# Mutating a minibinder against ribosomal protein uL10

A phenylalanine sits on a long, largely hydrophobic helical stretch of the target, and both helices of a 73-residue minibinder rest against it. The target is large ribosomal subunit protein uL10 from Candidatus Manganitrophaceae bacterium. All structures and binding outcomes here are computed, not measured.

Target sequence: MNREEKKASVSQLNDKFSRASVAILAEFSGMGVEELRQVRKELRAAGAELQVVKNKLAIRASVGTTAESLGVHFKGSTVVAFGYADPVAPTKALKAAADKQKKLKVKAGVIEGTVVDLEDFKKIALLPSKDVLIAELIGRFNGPITGFAGSLNGILSKFVRALDAVQQQREDS

Starting binder: SRELLREALDELDREFEKHANMLRDEADIVIEKYGKKSGWVRRITNELLGIALGIAEEMRRKMREKLERLAAQ

Modelled complex:
């Protein structure tokens, strides 16, 4: 890789660290090409990309981003899982992949601008994904909205009956 | 009658606040369950709560207008 290719790689990685809602570092020592391809495929299904990084270039690319504090973890055979939308789905997918492929070892990451260690990673992997969270919220809000609609119908009916009663009293007297 | 309209509008506002608080309570349950550890859960929950409260506000506004029109006849 020549000097210009290194500059382009650093620039591309810096852009990814800056745009990502989640960037999780893992070691993949001892993984073959086919094993890594399978992990990449699984992460892509969750909307994440997996990138093997050259440690020195990744350290340089992290400067000026929230990933800068991860510099100590860029050692050995390093991959980064990047997600750009839902921070939970890529985290769950990487957790599942690391559970199946024991050679893939999660180290640390940045999730929603916050540095996380392995224990925080595990906790975040237990959260609902964005789609599951939205479905739960829609379900929970439906009751109060439906209840309010019922109350409105009751108010209207009561009001109309009261107007009719006043009208009838005036006609009878 | 002006008195009947006032009573209906007062009931409308009470029912709105009751159900708006129920929406806030549902959001609080989700935030307590998940969101204390993740700002994104809190952010998404509050966005959807805002949408749900907006729907309820529009329902109230439309019913107020309807009650006022009926009282004017």
């Amino acid at each position: 890789m020549n000097r210009e290719e290194k500059k382009a790689s650093v620039s591309q990685l810096n852009d990814k660290f800056s745009r990502a809602s989640v960037a999780i570092l893992a070691e993949f020592s001892g993984m073959g090409v086919e094993e890594l391809r399978q992990v990449r495929k699984e992460l892509r299904a969750a909307g994440a990309e997996l990138q093997v990084v050259k440690n020195k270039l990744a350290i340089r690319a992290s400067v000026g981003t929230t990933a800068e504090s991860l510099g100590v973890h860029f050692k050995g055979s390093t991959v980064v899982a990047f997600g750009y939308a839902d921070p939970v789905a890529p985290t769950k997918a990487l957790k599942a992949a690391a559970d199946k492929q024991k050679k893939l070892k999660v180290k640390a990451g940045v999730i929603e601008g916050t540095v996380v260690d392995l224990e925080d990673f595990k906790k975040i992997a237990l959260l609902p994904s964005k789609d599951v969270l939205i479905a739960e919220l829609i379900g929970r809000f439906n009751g109060p909205i439906t209840g309010f609609a019922g109350s409105l119908n009751g108010i209207l009916s009561k009001f109309v009956r009261a107007l009719d009663a006043v009208q009838q009293q005036r006609e009878d007297s | 009658s002006r008195e009947l309209l006032r009573e209906a509008l007062d009931e409308l506002d009470r029912e709105f606040e009751k159900h708006a608080n129920m929406l806030r309570d549902e959001a609080d349950i989700v935030i307590e369950k998940y969101g204390k550890k993740s700002g994104w859960v809190r952010r998404i929950t509050n966005e959807l709560l805002g949408i749900a409260l907006g729907i309820a506000e529009e329902m109230r506004r439309k019913m107020r207008e309807k009650l006022e029109r009926l009282a004017a006849q």

That phenylalanine is Phe148. Below, residues numbered up to 73 are the binder's, and higher numbers are the target's. The starting binder is the running best until a mutant improves on it.

## Tryptophan 40 to phenylalanine, isoleucine 44 to leucine

Early in helix 2, Trp40 lies against the target's Pro87, Val88, Glu112, Lys130 and Leu133, sharing the last two with Ile44. What do these mutations do to the interaction?

Prediction: Nothing notable; it holds. Phe40 loses Leu133 but makes a backbone hydrogen bond to Glu112, while Leu44 trades Lys130 for Ile134. A smaller aromatic ring seems adequate here.

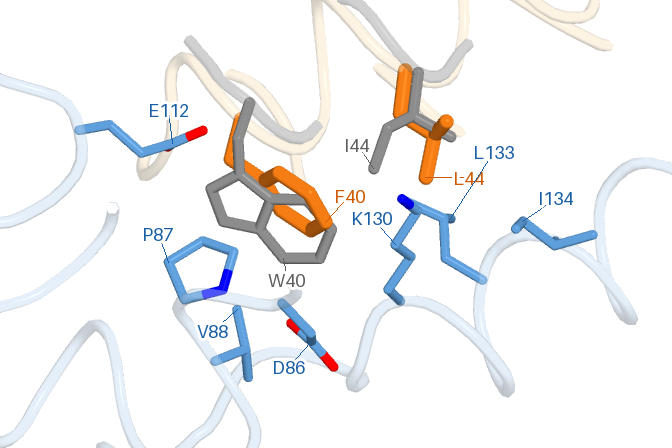
Tryptophan 40 to phenylalanine and isoleucine 44 to leucine near Pro87, Glu112 and Leu133, with old side chains gray, new ones orange and target residues blue. Here and below, any dashes link polar atoms that lie close in one sampled model; the discussion ignores those that don't recur across predictions.

## Lysine 36 to aspartate, alanine 56 to leucine

Lys36, in the loop, has no lasting target contact; Ala56, in helix 2, touches Phe148. Is this mutant an upgrade or a downgrade for binding?

Prediction: An upgrade, and the new running best. Leu56 spans Ile145 and Phe148, Asp36 meets Leu127, and neighboring Lys37 engages Thr114, Val115 and Asp120. Fuller hydrophobic packing, a better-seated loop or both may be responsible.

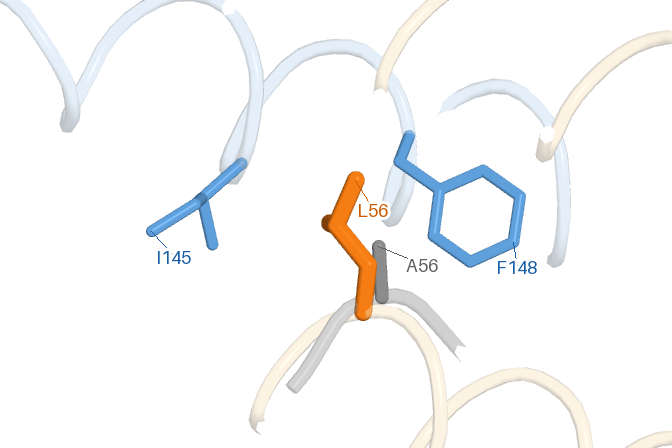
Alanine 56 to leucine beside the target's Ile145 and Phe148.

## Tyrosine 34 to phenylalanine, arginine 43 to asparagine

Tyr34, in helix 1, contacts Leu127, Pro128 and Leu133 and hydrogen-bonds to Glu136. Arg43, in helix 2, forms a salt bridge with Glu112. Can this mutant out-bind the running best?

Prediction: No, it ties. Phe34 keeps only Leu127 and Pro128, and Asn43 finds no stable partner, so both polar links appear dispensable.

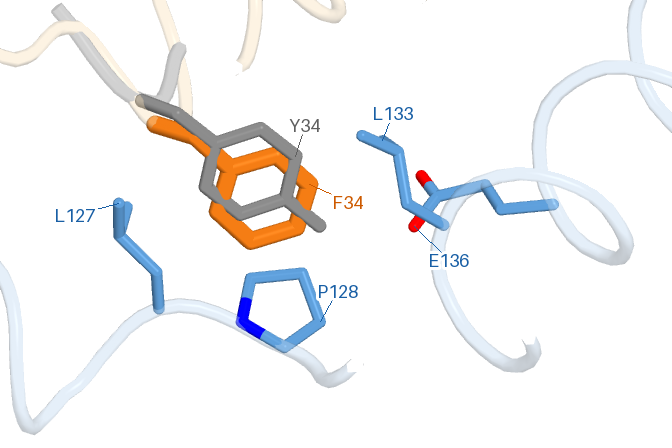
Tyrosine 34 to phenylalanine near the target's Leu127, Pro128 and Glu136.

## Leucine 4 to alanine, tryptophan 40 to arginine

Leu4, early in helix 1, touches Phe159 and Ala162; Trp40 nestles among Pro87, Val88, Lys130 and Leu133. Would swapping the running best for this mutant improve our hit?

Prediction: No, a setback. Ala4 loses Ala162. Arg40 gains salt bridges with Asp86 and Glu112 but leaves Lys130 and Leu133, and Lys37 lets go of Thr114 and Val115. The charge pairs probably cannot repay the lost packing.

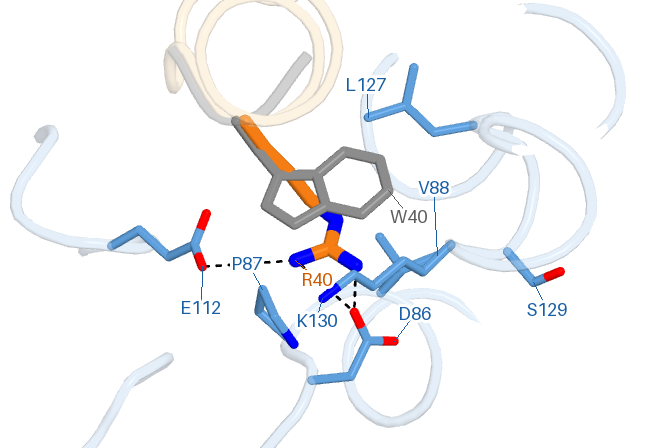
Tryptophan 40 to arginine near the target's Asp86, Pro87 and Glu112.

## Glutamate 15 to aspartate, lysine 37 to tryptophan

Glu15, in helix 1, touches Phe148 and hydrogen-bonds to Ser151. The loop's Lys37 touches Thr114, hydrogen-bonds to Val115's backbone and pairs with Asp120. Is this mutant a weaker or stronger partner?

Prediction: Weaker, it appears. The shorter Asp15 keeps its packing and Trp37 lies on Thr114, Val116 and Ile124, but those polar links vanish. Asp36 and Ser38 also lose contacts, so a disturbed loop may contribute.

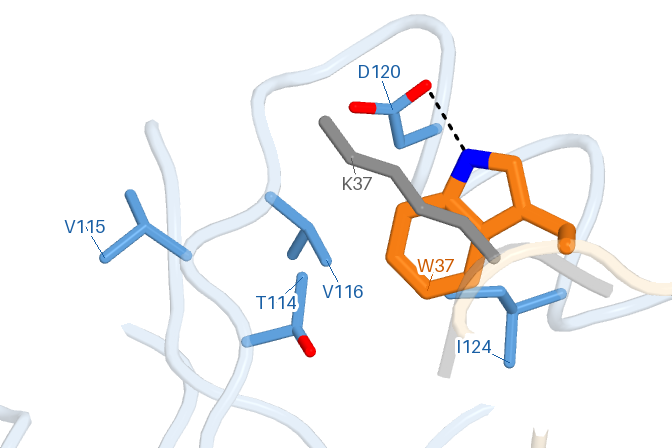
Lysine 37 to tryptophan near the target's Thr114, Val116 and Asp120.

## Leucine 5 to isoleucine, leucine 12 to methionine

In helix 1, Leu5 meets Phe159, and Leu12 meets Phe148 and Ile155. Would you expect these mutations to help the binder engage?

Prediction: No, engagement seems unaffected. Ile5 stays on Phe159 and Met12 shifts to Leu152, apparently an even exchange of hydrophobic contacts.

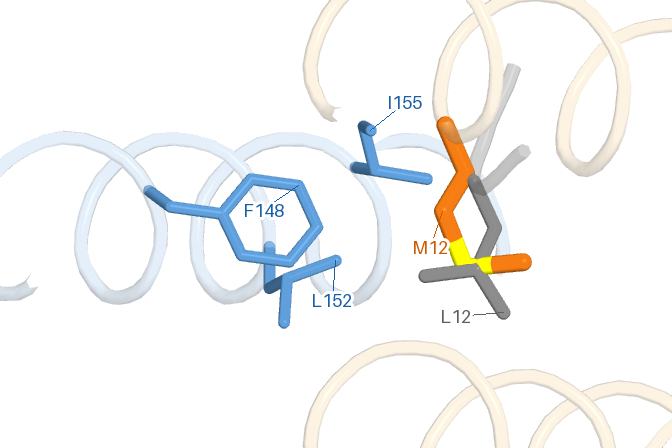
Leucine 12 to methionine among the target's Phe148, Leu152 and Ile155.

## Tryptophan 40 to leucine, leucine 56 to valine

Trp40 reaches from Pro87 and Val88 across to Lys130 and Leu133, while Leu56 covers Ile145 and Phe148. What do these mutations do to the interaction?

Prediction: They loosen it. Val56 keeps its partners, but Leu40 retains only Pro87. Losing the broad ring is the likelier cause, though the smaller valine may share the blame.

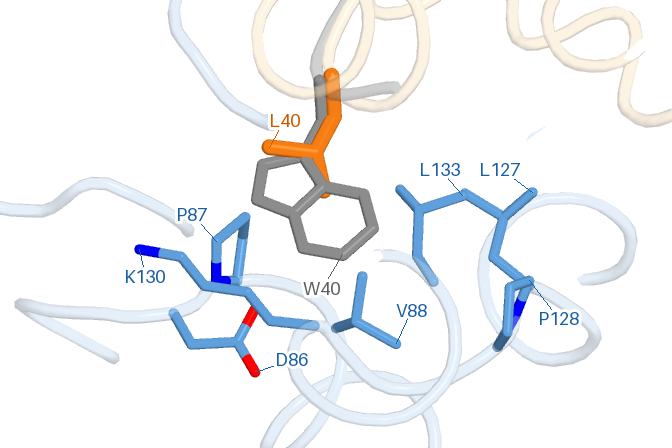
Tryptophan 40 to leucine near the target's Pro87, Val88 and Leu133.

## Leucine 5 to methionine, threonine 45 to valine

Leu5 rests on Phe159, and Thr45, in helix 2, on Leu137. For binding, is this an upgrade or a downgrade?

Prediction: Neither; a sideways move. Both contacts persist. Valine resembles threonine in shape, which suggests the hydroxyl matters little.

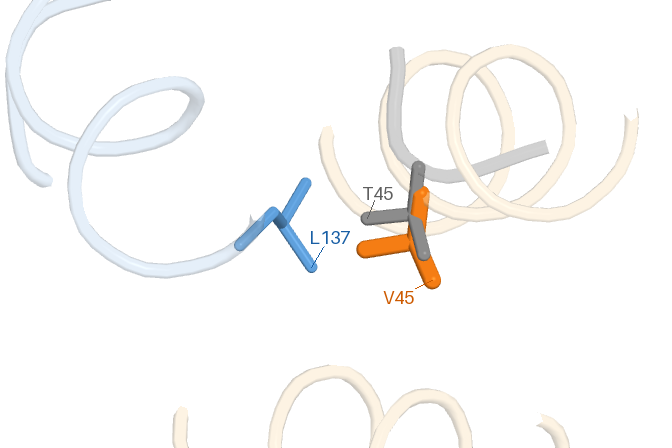
Threonine 45 to valine beside the target's Leu137.

## Glutamate 15 to phenylalanine, glutamate 26 to valine

Glu15 contacts Phe148 and Ser151. Further along helix 1, Glu26 lies against Arg140 and Phe141, salt-bridging the arginine. Can this mutant out-bind the running best?

Prediction: No, they finish level. Phe15 adds Ile155 and Val26 keeps its neighbors, but the salt bridge and the Ser151 hydrogen bond disappear. Nonpolar packing may compensate.

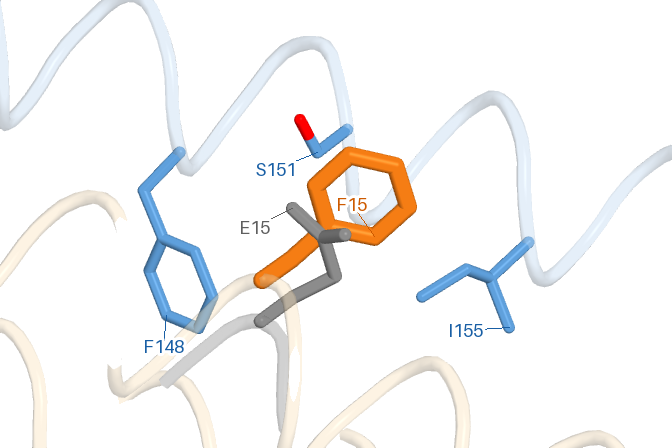
Glutamate 15 to phenylalanine near the target's Phe148, Ser151 and Ile155.

## Glutamate 11 to isoleucine, leucine 49 to histidine

Glu11, in helix 1, touches Ile155 and pairs with Lys158; Leu49, in helix 2, touches Phe141. Would adopting this mutant improve our hit?

Prediction: No, it's a lateral change. Ile11 and His49 preserve the packing. The lost salt bridge seems worth little, as is common where water competes for charges.

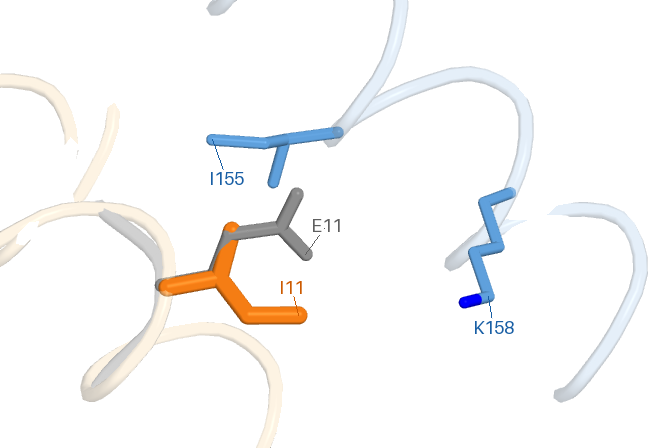
Glutamate 11 to isoleucine beside the target's Ile155 and Lys158.

## Phenylalanine 16 to lysine, leucine 48 to isoleucine

Phe16, in helix 1, leans on Phe148; Leu48, in helix 2, on Ile134 and Leu137. Is this mutant a weaker or stronger partner?

Prediction: Stronger, it appears, and it becomes the running best. Lys16 still touches Phe148, presumably through its hydrocarbon stem, and Ile48 adds Phe141. Isoleucine's branching may fit this patch better, but neither mutation is tested alone.

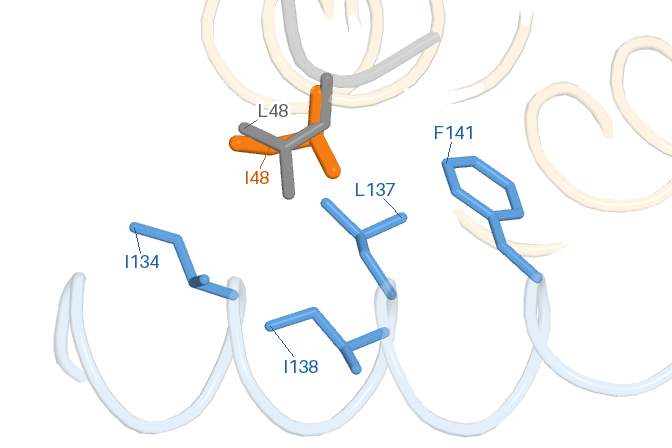
Leucine 48 to isoleucine among the target's Ile134, Leu137 and Phe141.

## Methionine 22 to proline, alanine 27 to valine

In helix 1, Met22 contacts Pro144 and Ala27 contacts Phe141. Would you expect these mutations to help engagement?

Prediction: No, it seems unchanged. Both contacts survive, and His19's hydrogen bond moves from the backbone of Phe148 to that of Gly147. Proline usually strains a helix, yet no net cost shows here.

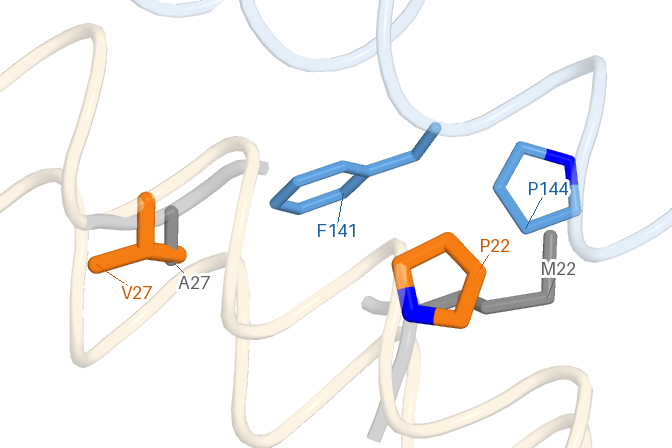
Methionine 22 to proline and alanine 27 to valine beside the target's Pro144 and Phe141.

## Methionine 63 to threonine, lysine 66 to glutamate

Late in helix 2, both residues touch Leu156, and Met63 also touches Leu152. What do these mutations do to the interaction?

Prediction: Little; it holds steady. Thr63 and Glu66 keep those partners, while Leu67 and Ala71 gain contacts nearby. This end appears tolerant of changes in size and charge.

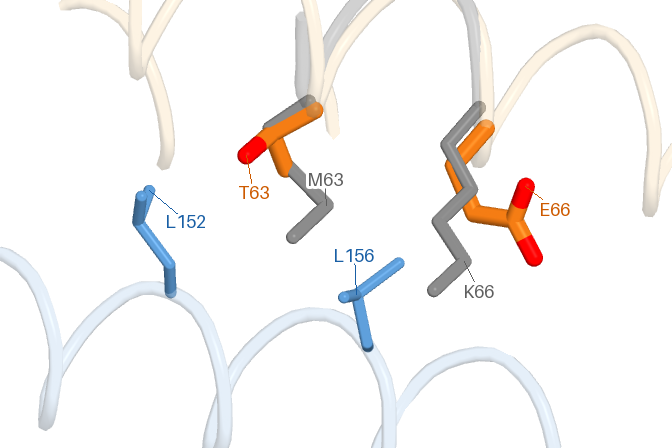
Methionine 63 to threonine and lysine 66 to glutamate near the target's Leu152 and Leu156.

## Arginine 43 to tyrosine, leucine 56 to phenylalanine

Arg43 pairs with Glu112, and Leu56 sits on Ile145 and Phe148. Is this mutant a binding upgrade or downgrade?

Prediction: A downgrade. Tyr43 makes no lasting contact. Phe56 adds Pro144, but Glu15 and His19 lose their hydrogen bonds to the target. Since asparagine is tolerated at 43, crowding by Phe56 is a plausible cause.

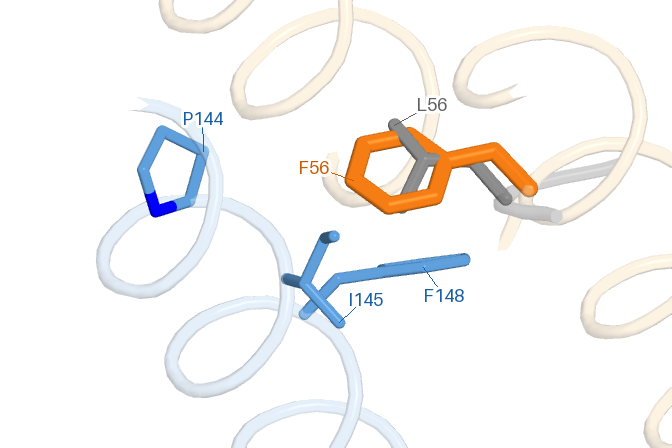
Leucine 56 to phenylalanine among the target's Pro144, Ile145 and Phe148.

## Leucine 4 to tyrosine, lysine 16 to isoleucine

Leu4 touches Phe159 and Ala162, and Lys16 touches Phe148. Can this mutant out-bind the running best?

Prediction: No, it ties. Tyr4 extends to Val166 and Ile16 stays on Phe148. Extra contact at this edge seems to buy little, and position 16 apparently needs no charge.

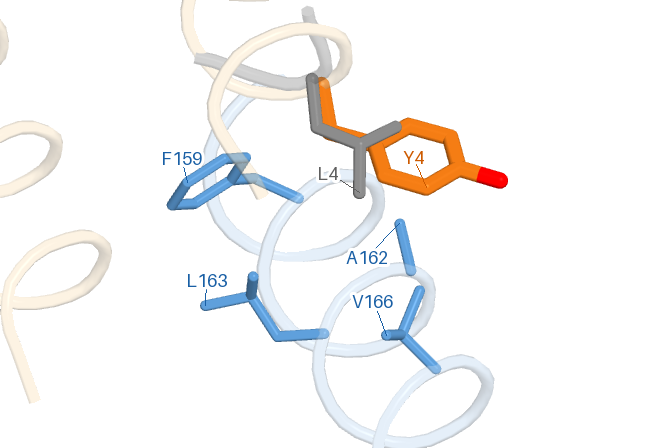
Leucine 4 to tyrosine near the target's Phe159, Ala162 and Val166.

## Valine 30 to alanine, arginine 43 to leucine

Val30, in helix 1, fits against Leu137 and Arg140; Arg43 pairs with Glu112. Would switching to this mutant improve our hit?

Prediction: No, a step back. Both new side chains only graze those partners, and Glu26 loses its packing against Arg140. Because the Glu112 salt bridge seems expendable, the gap left by valine probably matters more.

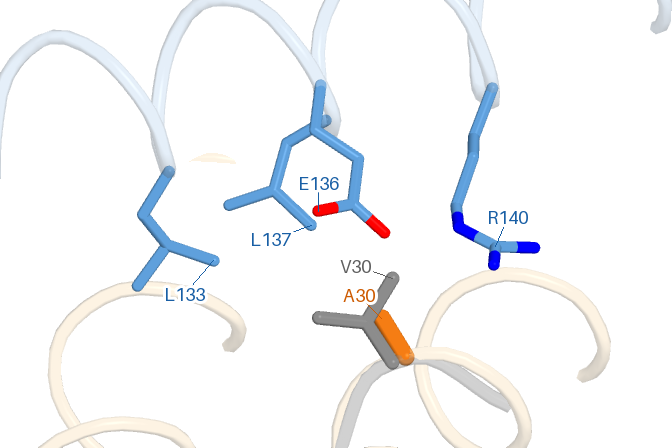
Valine 30 to alanine near the target's Leu137 and Arg140.

## Glutamate 26 to glycine, tyrosine 34 to proline

Glu26 contacts Arg140 and Phe141; Tyr34 contacts Leu127, Pro128 and Glu136. Is this mutant a weaker or stronger partner?

Prediction: Weaker, it seems. Gly26 scarcely reaches its neighbors, and Pro34 just brushes Leu127. Both remove packing surface and tend to destabilize helices, so either could be responsible.

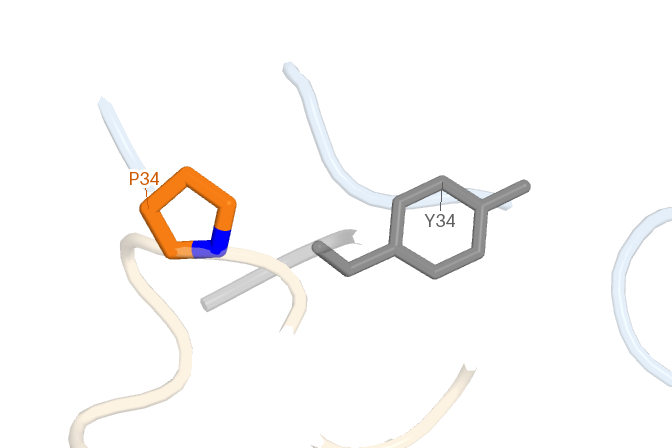
Tyrosine 34 to proline, with the old binder overlaid on the new pose and no target residue near enough to draw.

## Lysine 16 to phenylalanine, tryptophan 40 to arginine

Lys16 touches Phe148, and Trp40 contacts Pro87, Val88, Glu112, Lys130 and Leu133. Would you expect these mutations to help the binder engage?

Prediction: No, they should hinder it greatly. Arg40 pairs with Asp86 but again abandons Lys130 and Leu133, probably a costly trade. Phe16 keeps Phe148, and the contacts do not explain why this drop exceeds that of the earlier Arg40 mutant.

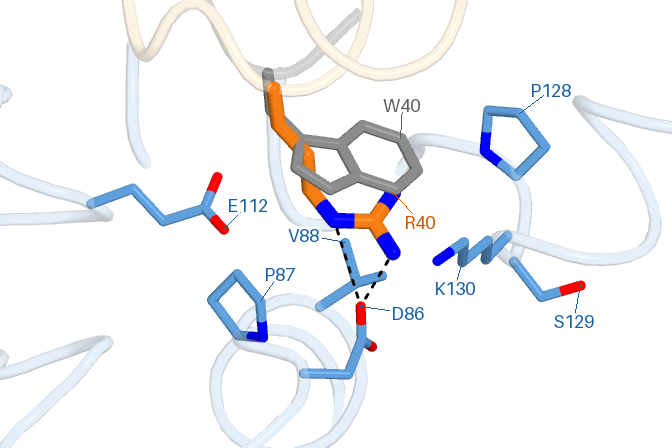
Tryptophan 40 to arginine near the target's Asp86, Glu112 and Lys130.

## What this target wants from a binder

The overall best carries lysine 36 to aspartate, alanine 56 to leucine, phenylalanine 16 to lysine and leucine 48 to isoleucine. It is predicted to bind far better than the start, with a confidently modelled interface.

Final binder: SRELLREALDELDREKEKHANMLRDEADIVIEKYGDKSGWVRRITNEILGIALGILEEMRRKMREKLERLAAQ

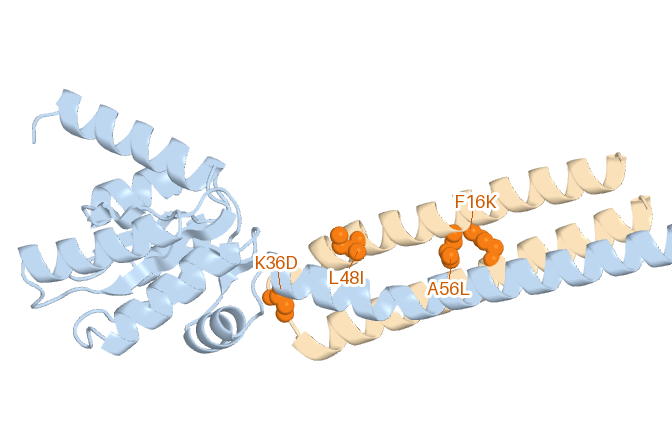
The final complex, with the target pale blue, the binder pale orange and side chains that differ from the start as orange spheres.

The predictions favor close hydrophobic packing along the target's Leu133, Leu137, Phe141, Ile145 and Phe148. Because mutations come in pairs, individual preferences are inferred: an aromatic ring at binder positions 34 and 40, valine at 30, isoleucine at 48 and a medium-sized leucine at 56. In the loop, they favor Asp36 with Lys37 facing the target's Asp120. Lysine or isoleucine serves at 16, and the salt bridges from 11, 26 and 43 appear optional.

The predictions disfavor mutants with arginine or leucine at 40, tryptophan at 37, phenylalanine at 56, alanine at 30, or glycine at 26 together with proline at 34.